User: How does a binder grip a site where greasy side chains sit among opposite charges and exposed backbone? The target is Prophage PssSM-01, and the binder is a helical miniprotein of 88 residues.

Target: MNHLPAVLEYQDVLKAAALAFLERHQCEHLGDDQQLFDRAVQHLVTDYDVLTTTAEKLVHLACSDMSAIRDRQRLDMKSSTSTHTVIIDPATGNAWAVPVSLIYERILNAPDNGRFRIAAP

Starting binder: SEKAKMRPSLQSMSVQFNLADSPEEIEKVIKKSTKKFKKFGVNFDQKELFKEFLKVKKEAKGSDKENFLKAMLYVLSKMYKKVRKKLN

The two are predicted to dock like this:
Amino acid sequence: MNHLPAVLEYQDVLKAAALAFLERHQCEHLGDDQQLFDRAVQHLVTDYDVLTTTAEKLVHLACSDMSAIRDRQRLDMKSSTSTHTVIIDPATGNAWAVPVSLIYERILNAPDNGRFRIAAP
Amino acid sequence: SEKAKMRPSLQSMSVQFNLADSPEEIEKVIKKSTKKFKKFGVNFDQKELFKEFLKVKKEAKGSDKENFLKAMLYVLSKMYKKVRKKLN
Repeated sequence: MNHLPAVLEYQDVLKAAALAFLERHQCEHLGDDQQLFDRAVQHLVTDYDVLTTTAEKLVHLACSDMSAIRDRQRLDMKSSTSTHTVIIDPATGNAWAVPVSLIYERILNAPDNGRFRIAAP
Repeated sequence: SEKAKMRPSLQSMSVQFNLADSPEEIEKVIKKSTKKFKKFGVNFDQKELFKEFLKVKKEAKGSDKENFLKAMLYVLSKMYKKVRKKLN
């Protein structure tokens, strides 16, 4: 029988799993995109029981989606200062000024901050 | 349960066939799937399935891409149907 719609649906599930992995771990691999890529591939091979080549194709698709999302999320360097960041919301085009102290308190002091890396001096 | 593990394996097989771009990848998918479903009591003749893929691809009357797709869908459907009978 025709199973193509179900195949495409599950392919989207696997792509979404790859995307979630990439987003969760992106800060752990600052400057080493290949290591992040390889980890995402292994995640799909291990957890979804697919061949490495299949996983590579899915992770490539997820990377393309993630890059498009990041290209829309912008720090406005001209408007940002040492005490406020200005972030462009791609959905509305609005510029939001976010105090650095709020980022420190709610993101860096949060229990889940282990996903971030200390920047080298 | 075994049936709960068979369905994700069937879905993974189908995605692997769909994303395969070469006869070598088709052969690898057939091999992996044959090994996997043997654990569930579904047996395939791996070499015969790959021969069938090559035969359908050779006999098809389209472009190379159309012929590959036709052959891939033929083998996928055959394997899928046999696994589905075990699930029912």

Model: It must cover nonpolar surface while giving polar groups partners in place of water. The target's helices present Val7, Tyr10, Leu14, Leu58 and positive Lys57, while a loop offers negative Asp49, Val50 and Leu51. All structures and binding changes here are computed rather than measured. Each variant is built on, and compared with, the incumbent, the best design so far.

User: What happens with binder serine 12 to alanine and aspartate 21 to tyrosine?

Model: Ser12 hydrogen-bonds to the backbone of target Tyr48, and Asp21 forms a salt bridge with target Lys57. The variant ranks worse. It has no reliable bound pose, and losing either polar link could be responsible.

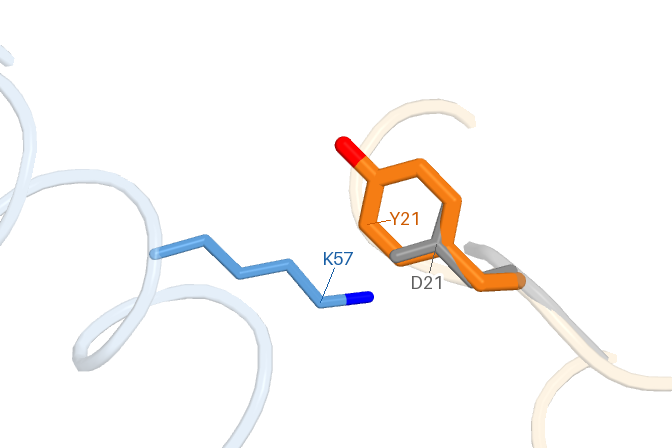
Aspartate 21 to tyrosine, overlaid on the incumbent's pose, with the old side chain gray, the new one orange and target Lys57 blue. Dashes in these pictures mark polar contacts in a single prediction; the text follows the consensus of the predictions, so the two can differ.

User: And leucine 19 to glutamine with valine 29 to asparagine?

Model: Leu19 rests against target Gln11 and Leu58, its backbone bonding to Lys57, while Val29 grazes target Leu51. Predicted binding is weaker. Placement is uncertain, but swapping hydrocarbons for amides may sacrifice nonpolar contact.

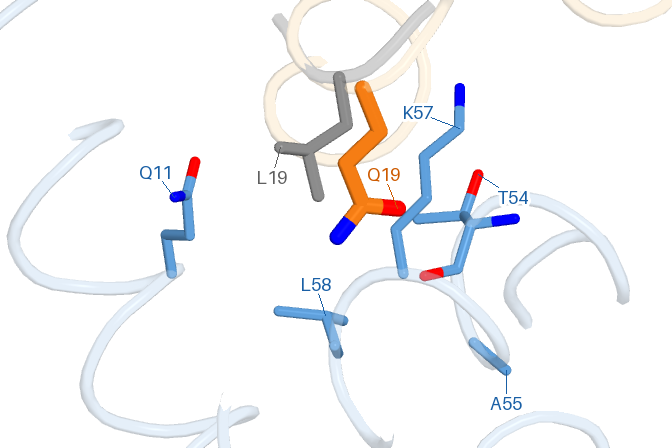
Leucine 19 to glutamine, overlaid near target Gln11, Lys57 and Leu58.

User: What about valine 15 to phenylalanine and lysine 32 to tyrosine?

Model: Val15 nestles among target Tyr10, Gln11 and Leu14. Lys32 lies along the target loop and pairs with its Asp49. These replacements are computed to be unfavorable. No dependable pose emerges; ring crowding or the lost charge might explain it.

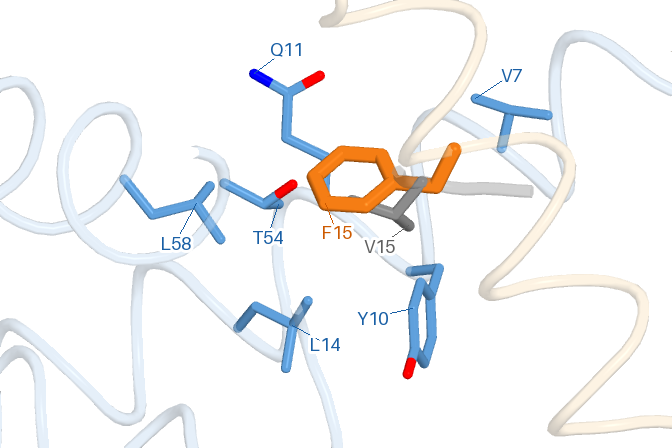
Valine 15 to phenylalanine among target Tyr10, Gln11 and Leu14.

User: Glutamine 11 to isoleucine, plus glutamate 25 to arginine?

Model: Binder Gln11 leans on target Tyr10, and Glu25 pairs with target Lys57. The combination is predicted to diminish binding. Its contacts are unresolved, though arginine could repel that lysine.

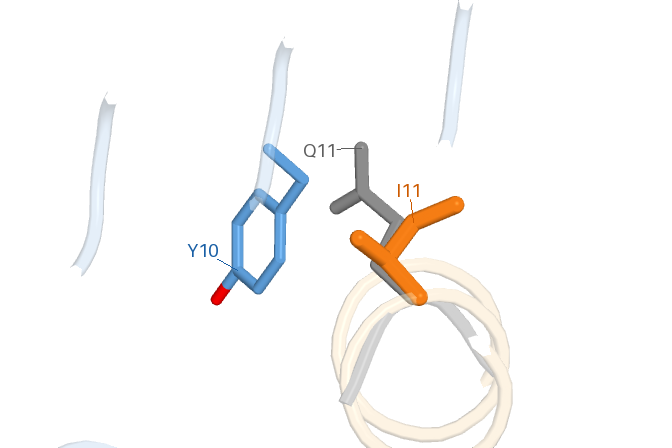
Glutamine 11 to isoleucine, overlaid beside target Tyr10.

User: How about glutamine 16 to tyrosine and tyrosine 80 to leucine?

Model: Gln16 touches target Val50 and Thr54 and hydrogen-bonds to the backbone of Leu51. Tyr80 meets target His3. This variant ranks worse, with no clear docking position. A bulky ring probably cannot reproduce glutamine's bond, although either replacement may contribute.

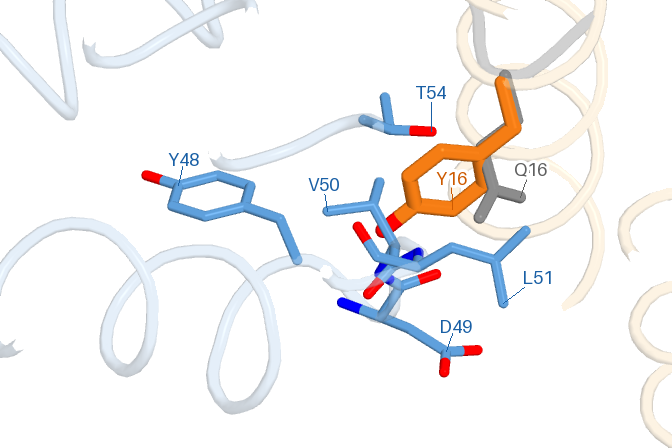
Glutamine 16 to tyrosine, overlaid near target Val50, Leu51 and Thr54.

User: Glutamine 11 to leucine with aspartate 21 to tyrosine?

Model: The original residues contact target Tyr10 and Lys57, respectively. Predicted binding is weaker, and the pose is uncertain. Both variants carrying Tyr21 fall behind, which suggests, without isolating it, that the salt bridge matters.

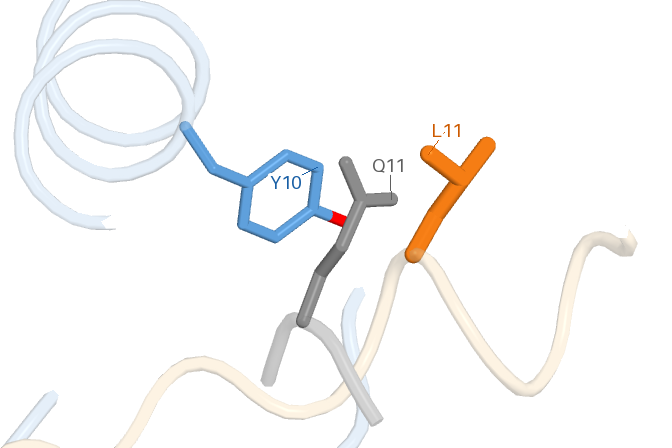
Glutamine 11 to leucine, overlaid beside target Tyr10.

User: What of glutamine 16 to valine and tyrosine 80 to threonine?

Model: Gln16 holds the target's Leu51 backbone, and Tyr80 its His3. The pair is computed to be unfavorable. The geometry is unsettled, but these shorter side chains may fail to reach their partners.

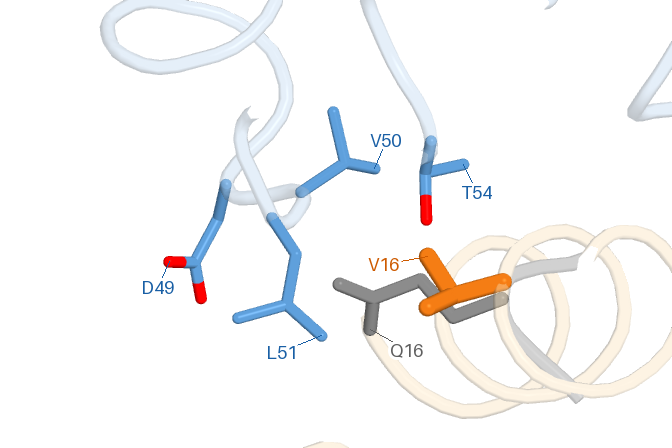
Glutamine 16 to valine, overlaid near target Val50, Leu51 and Thr54.

User: And phenylalanine 17 to leucine with leucine 76 to histidine?

Model: Neither original residue touches the target consistently. The variant ranks better and becomes the incumbent. The new residues also lack steady contacts, and binder Ser12 loses its bond to target Tyr48, so the contacts do not explain the gain.

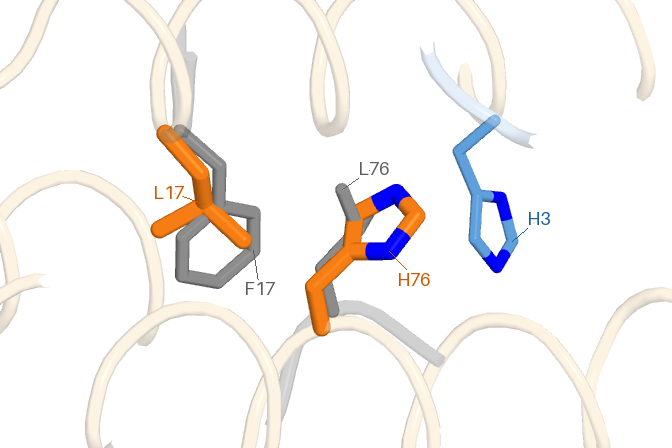
Leucine 76 to histidine and phenylalanine 17 to leucine, with target His3.

User: Lysine 28 to methionine and valine 29 to phenylalanine?

Model: In this incumbent, Lys28 skims target Leu51 and Val29 sits against it. Predicted binding is far weaker. No trustworthy pose results; perhaps phenylalanine is too large here, though methionine's share is unknown.

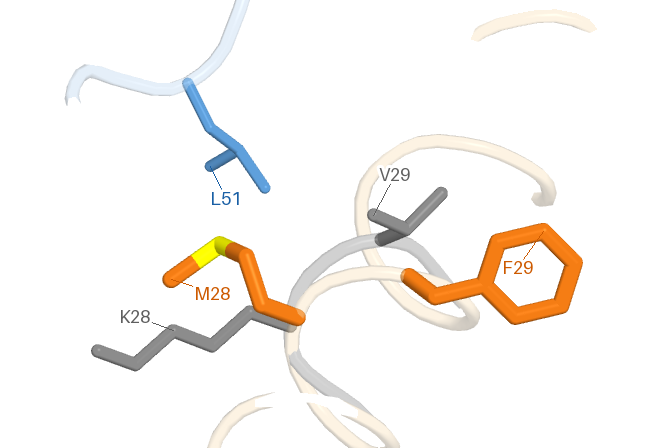
Lysine 28 to methionine and valine 29 to phenylalanine, overlaid beside target Leu51.

User: What does glutamine 16 to leucine do alone?

Model: Gln16 fits against target Val50 and Thr54 while bonding to the Leu51 backbone. The replacement is predicted to diminish binding sharply, and leaves placement unclear. Leucine has similar bulk but no hydrogen-bonding side chain, so it may cover a backbone group without satisfying it.

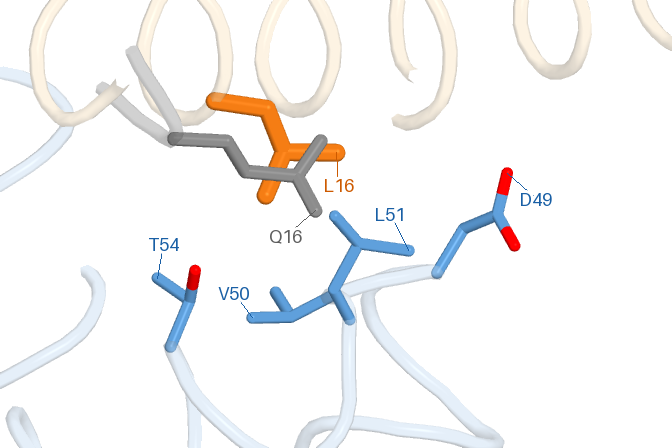
Glutamine 16 to leucine near target Val50, Leu51 and Thr54.

User: And glutamine 11 to isoleucine with glutamine 16 to lysine?

Model: These glutamines contact the target's Tyr10 and loop, respectively. The variant ranks far worse and lacks a reliable pose. Lysine can donate hydrogen bonds, but its charge and shape may make it a poor substitute for an amide. Isoleucine could also contribute.

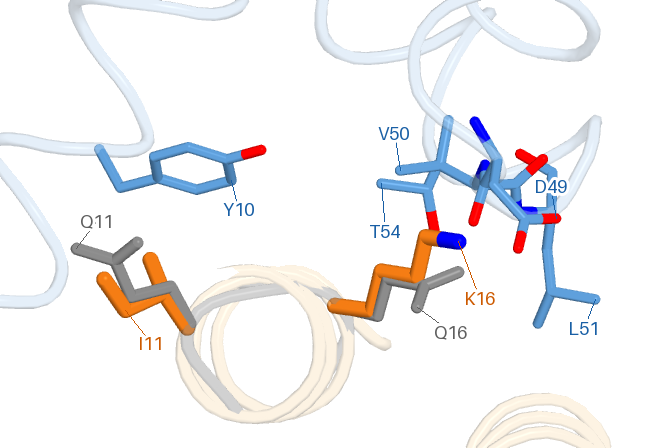
Glutamine 11 to isoleucine and glutamine 16 to lysine, overlaid near target Tyr10 and Leu51.

User: How does leucine 73 to arginine fare?

Model: Leu73, in the binder's fourth helix, has no lasting target contact. Predicted binding is much stronger, so Arg73 joins Leu17 and His76 in the incumbent. Arginine makes no steady contact here either, leaving the gain unexplained.

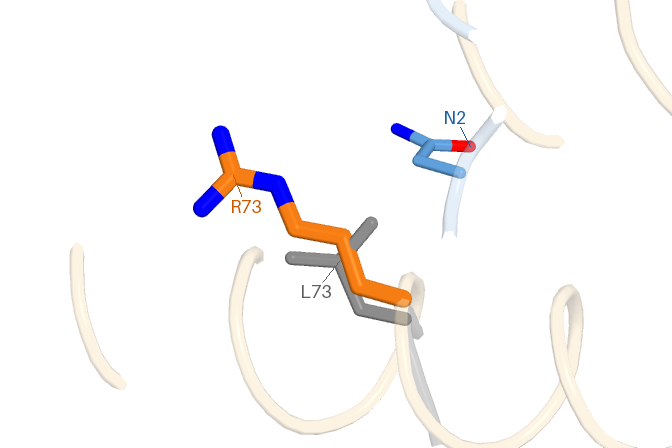
Leucine 73 to arginine, with target Asn2.

User: Valine 15 to isoleucine plus leucine 19 to glutamine?

Model: Together, Val15 and Leu19 cover target Tyr10, Gln11, Leu14 and Leu58. The change is computed to be strongly unfavorable. New contacts cannot be assigned, but extra bulk at 15 or polarity at 19 could spoil a snug nonpolar fit.

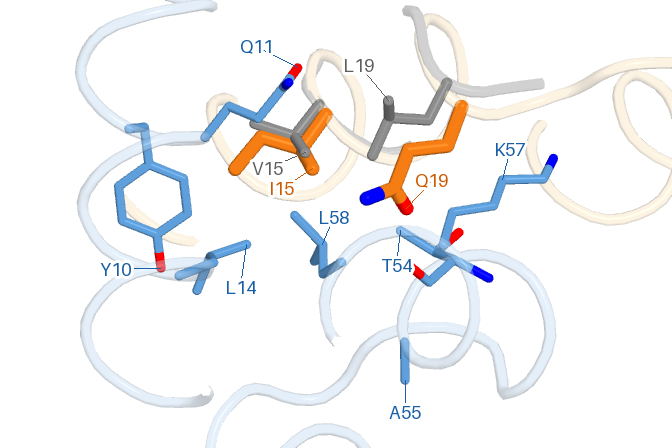
Valine 15 to isoleucine and leucine 19 to glutamine, overlaid near target Leu14 and Leu58.

User: What about leucine 19 to glycine and aspartate 21 to lysine?

Model: Leu19 touches target Gln11 and Leu58, and Asp21 pairs with target Lys57. This ranks far worse, with no settled pose. Glycine removes packing surface and may loosen the helix, while lysine could turn attraction into repulsion.

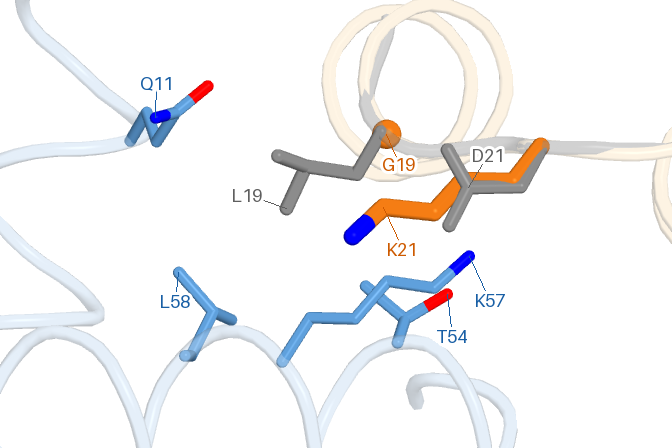
Leucine 19 to glycine and aspartate 21 to lysine, overlaid near target Lys57 and Leu58.

User: Valine 29 to methionine?

Model: Val29 only brushes target Leu51 in this incumbent. Predicted binding is weaker. Methionine makes equally slight contact, although binder Asn18 now reaches target Met1. The contacts offer no clear reason for the decline.

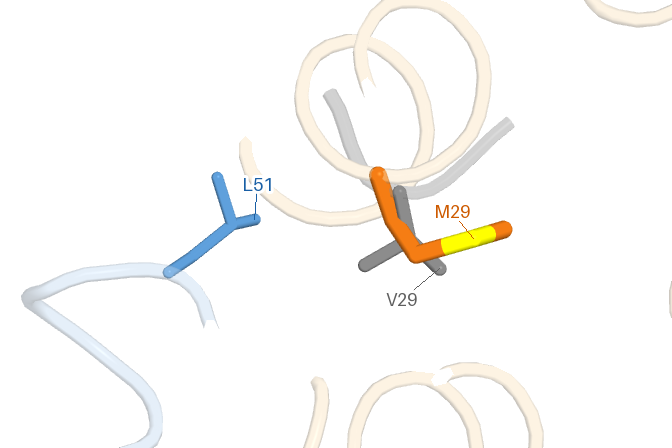
Valine 29 to methionine beside target Leu51.

User: And glutamine 11 to tyrosine?

Model: Binder Gln11 lies against target Tyr10. The replacement is computed to be unfavorable. Tyrosine keeps that contact and adds target Ala6, but binder Asn18 loses target Val7. The ring may nudge the helix, trading one contact for another.

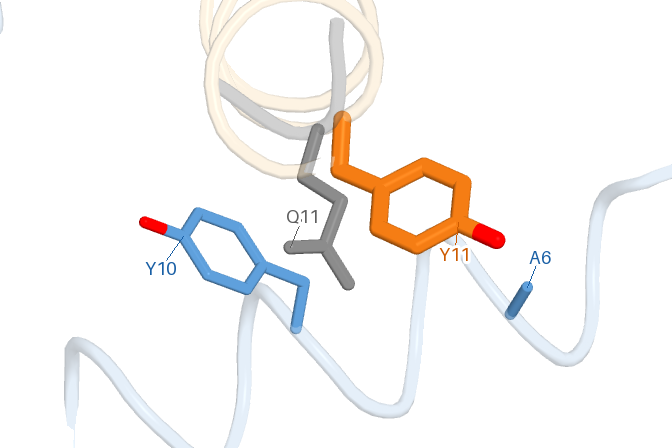
Glutamine 11 to tyrosine beside target Ala6 and Tyr10.

User: Glutamate 2 to glycine with glutamate 25 to glutamine?

Model: Glu2 has no regular target partner, whereas Glu25 hydrogen-bonds to target Thr53 and forms a salt bridge with Lys57. The variant ranks worse. Gln25 has only a hydrogen bond to Lys57; binder Gln16 gains one to target Thr54, and binder Tyr80 leaves target His3. Lost charge pairing is a plausible cause, though glycine may also weaken the first helix.

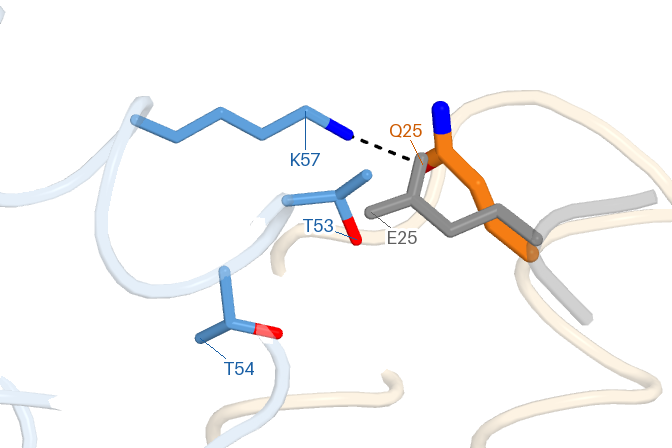
Glutamate 25 to glutamine near target Thr53, Thr54 and Lys57.

User: What about serine 12 to asparagine and arginine 84 to glutamate?

Model: Ser12 now bonds to the backbone of target Asp49, and Arg84 has no steady target partner. The pair is predicted to boost binding, and both are kept. Asn12 hydrogen-bonds to target Tyr10 and the backbones of Tyr48 and Asp49. Binder Asn18 also settles against target Met1, and binder Val29 against target Leu51. Asparagine's longer reach and ability to both donate and accept bonds may explain the gain, though Glu84's effect cannot be separated.

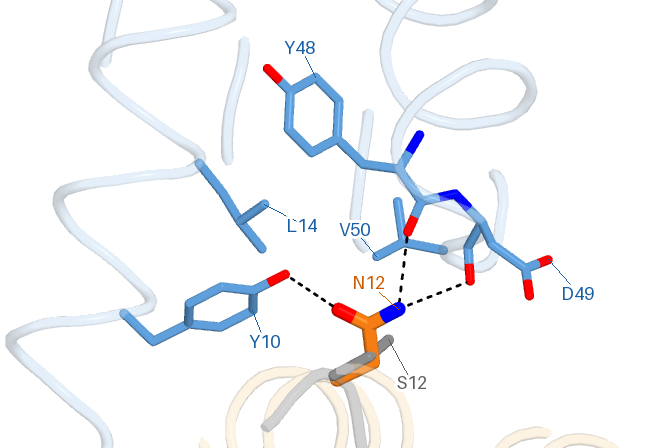
Serine 12 to asparagine among target Tyr10, Tyr48 and Asp49.

User: Which design ranks best overall?

Model: The one carrying Asn12, Leu17, Arg73, His76 and Glu84. It ranks far better than the start, and its interface is confidently predicted.

Sequence: SEKAKMRPSLQNMSVQLNLADSPEEIEKVIKKSTKKFKKFGVNFDQKELFKEFLKVKKEAKGSDKENFLKAMRYVHSKMYKKVEKKLN

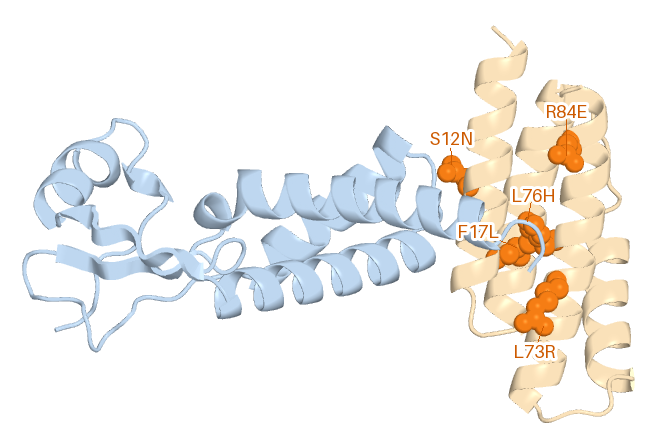
The final complex, with the target pale blue, the binder pale orange and side chains differing from the start as orange spheres.

User: So what does this target want from a binder?

Model: The predictions favor a first helix with compact Val15 and nonpolar Leu19 covering the target's Tyr10, Leu14 and Leu58 patch, and amides at 12 and 16 bonding to its backbone. Gln16 has the clearest individual support. Around them, the best design matches charges: binder Asp21 and Glu25 face target Lys57, and binder Lys32 and Lys36 face target Asp49.

The predictions also strongly favor binder Arg73, and favor Leu17 with His76. Arg73 and His76 touch target Met1 in the final model, but their variants rank better before those contacts appear.

They argue against replacing binder Gln16, or using tyrosine at 11 or methionine at 29. Paired replacements also caution against enlarging Val15, making position 19 polar or tiny, and removing the acids that face target Lys57.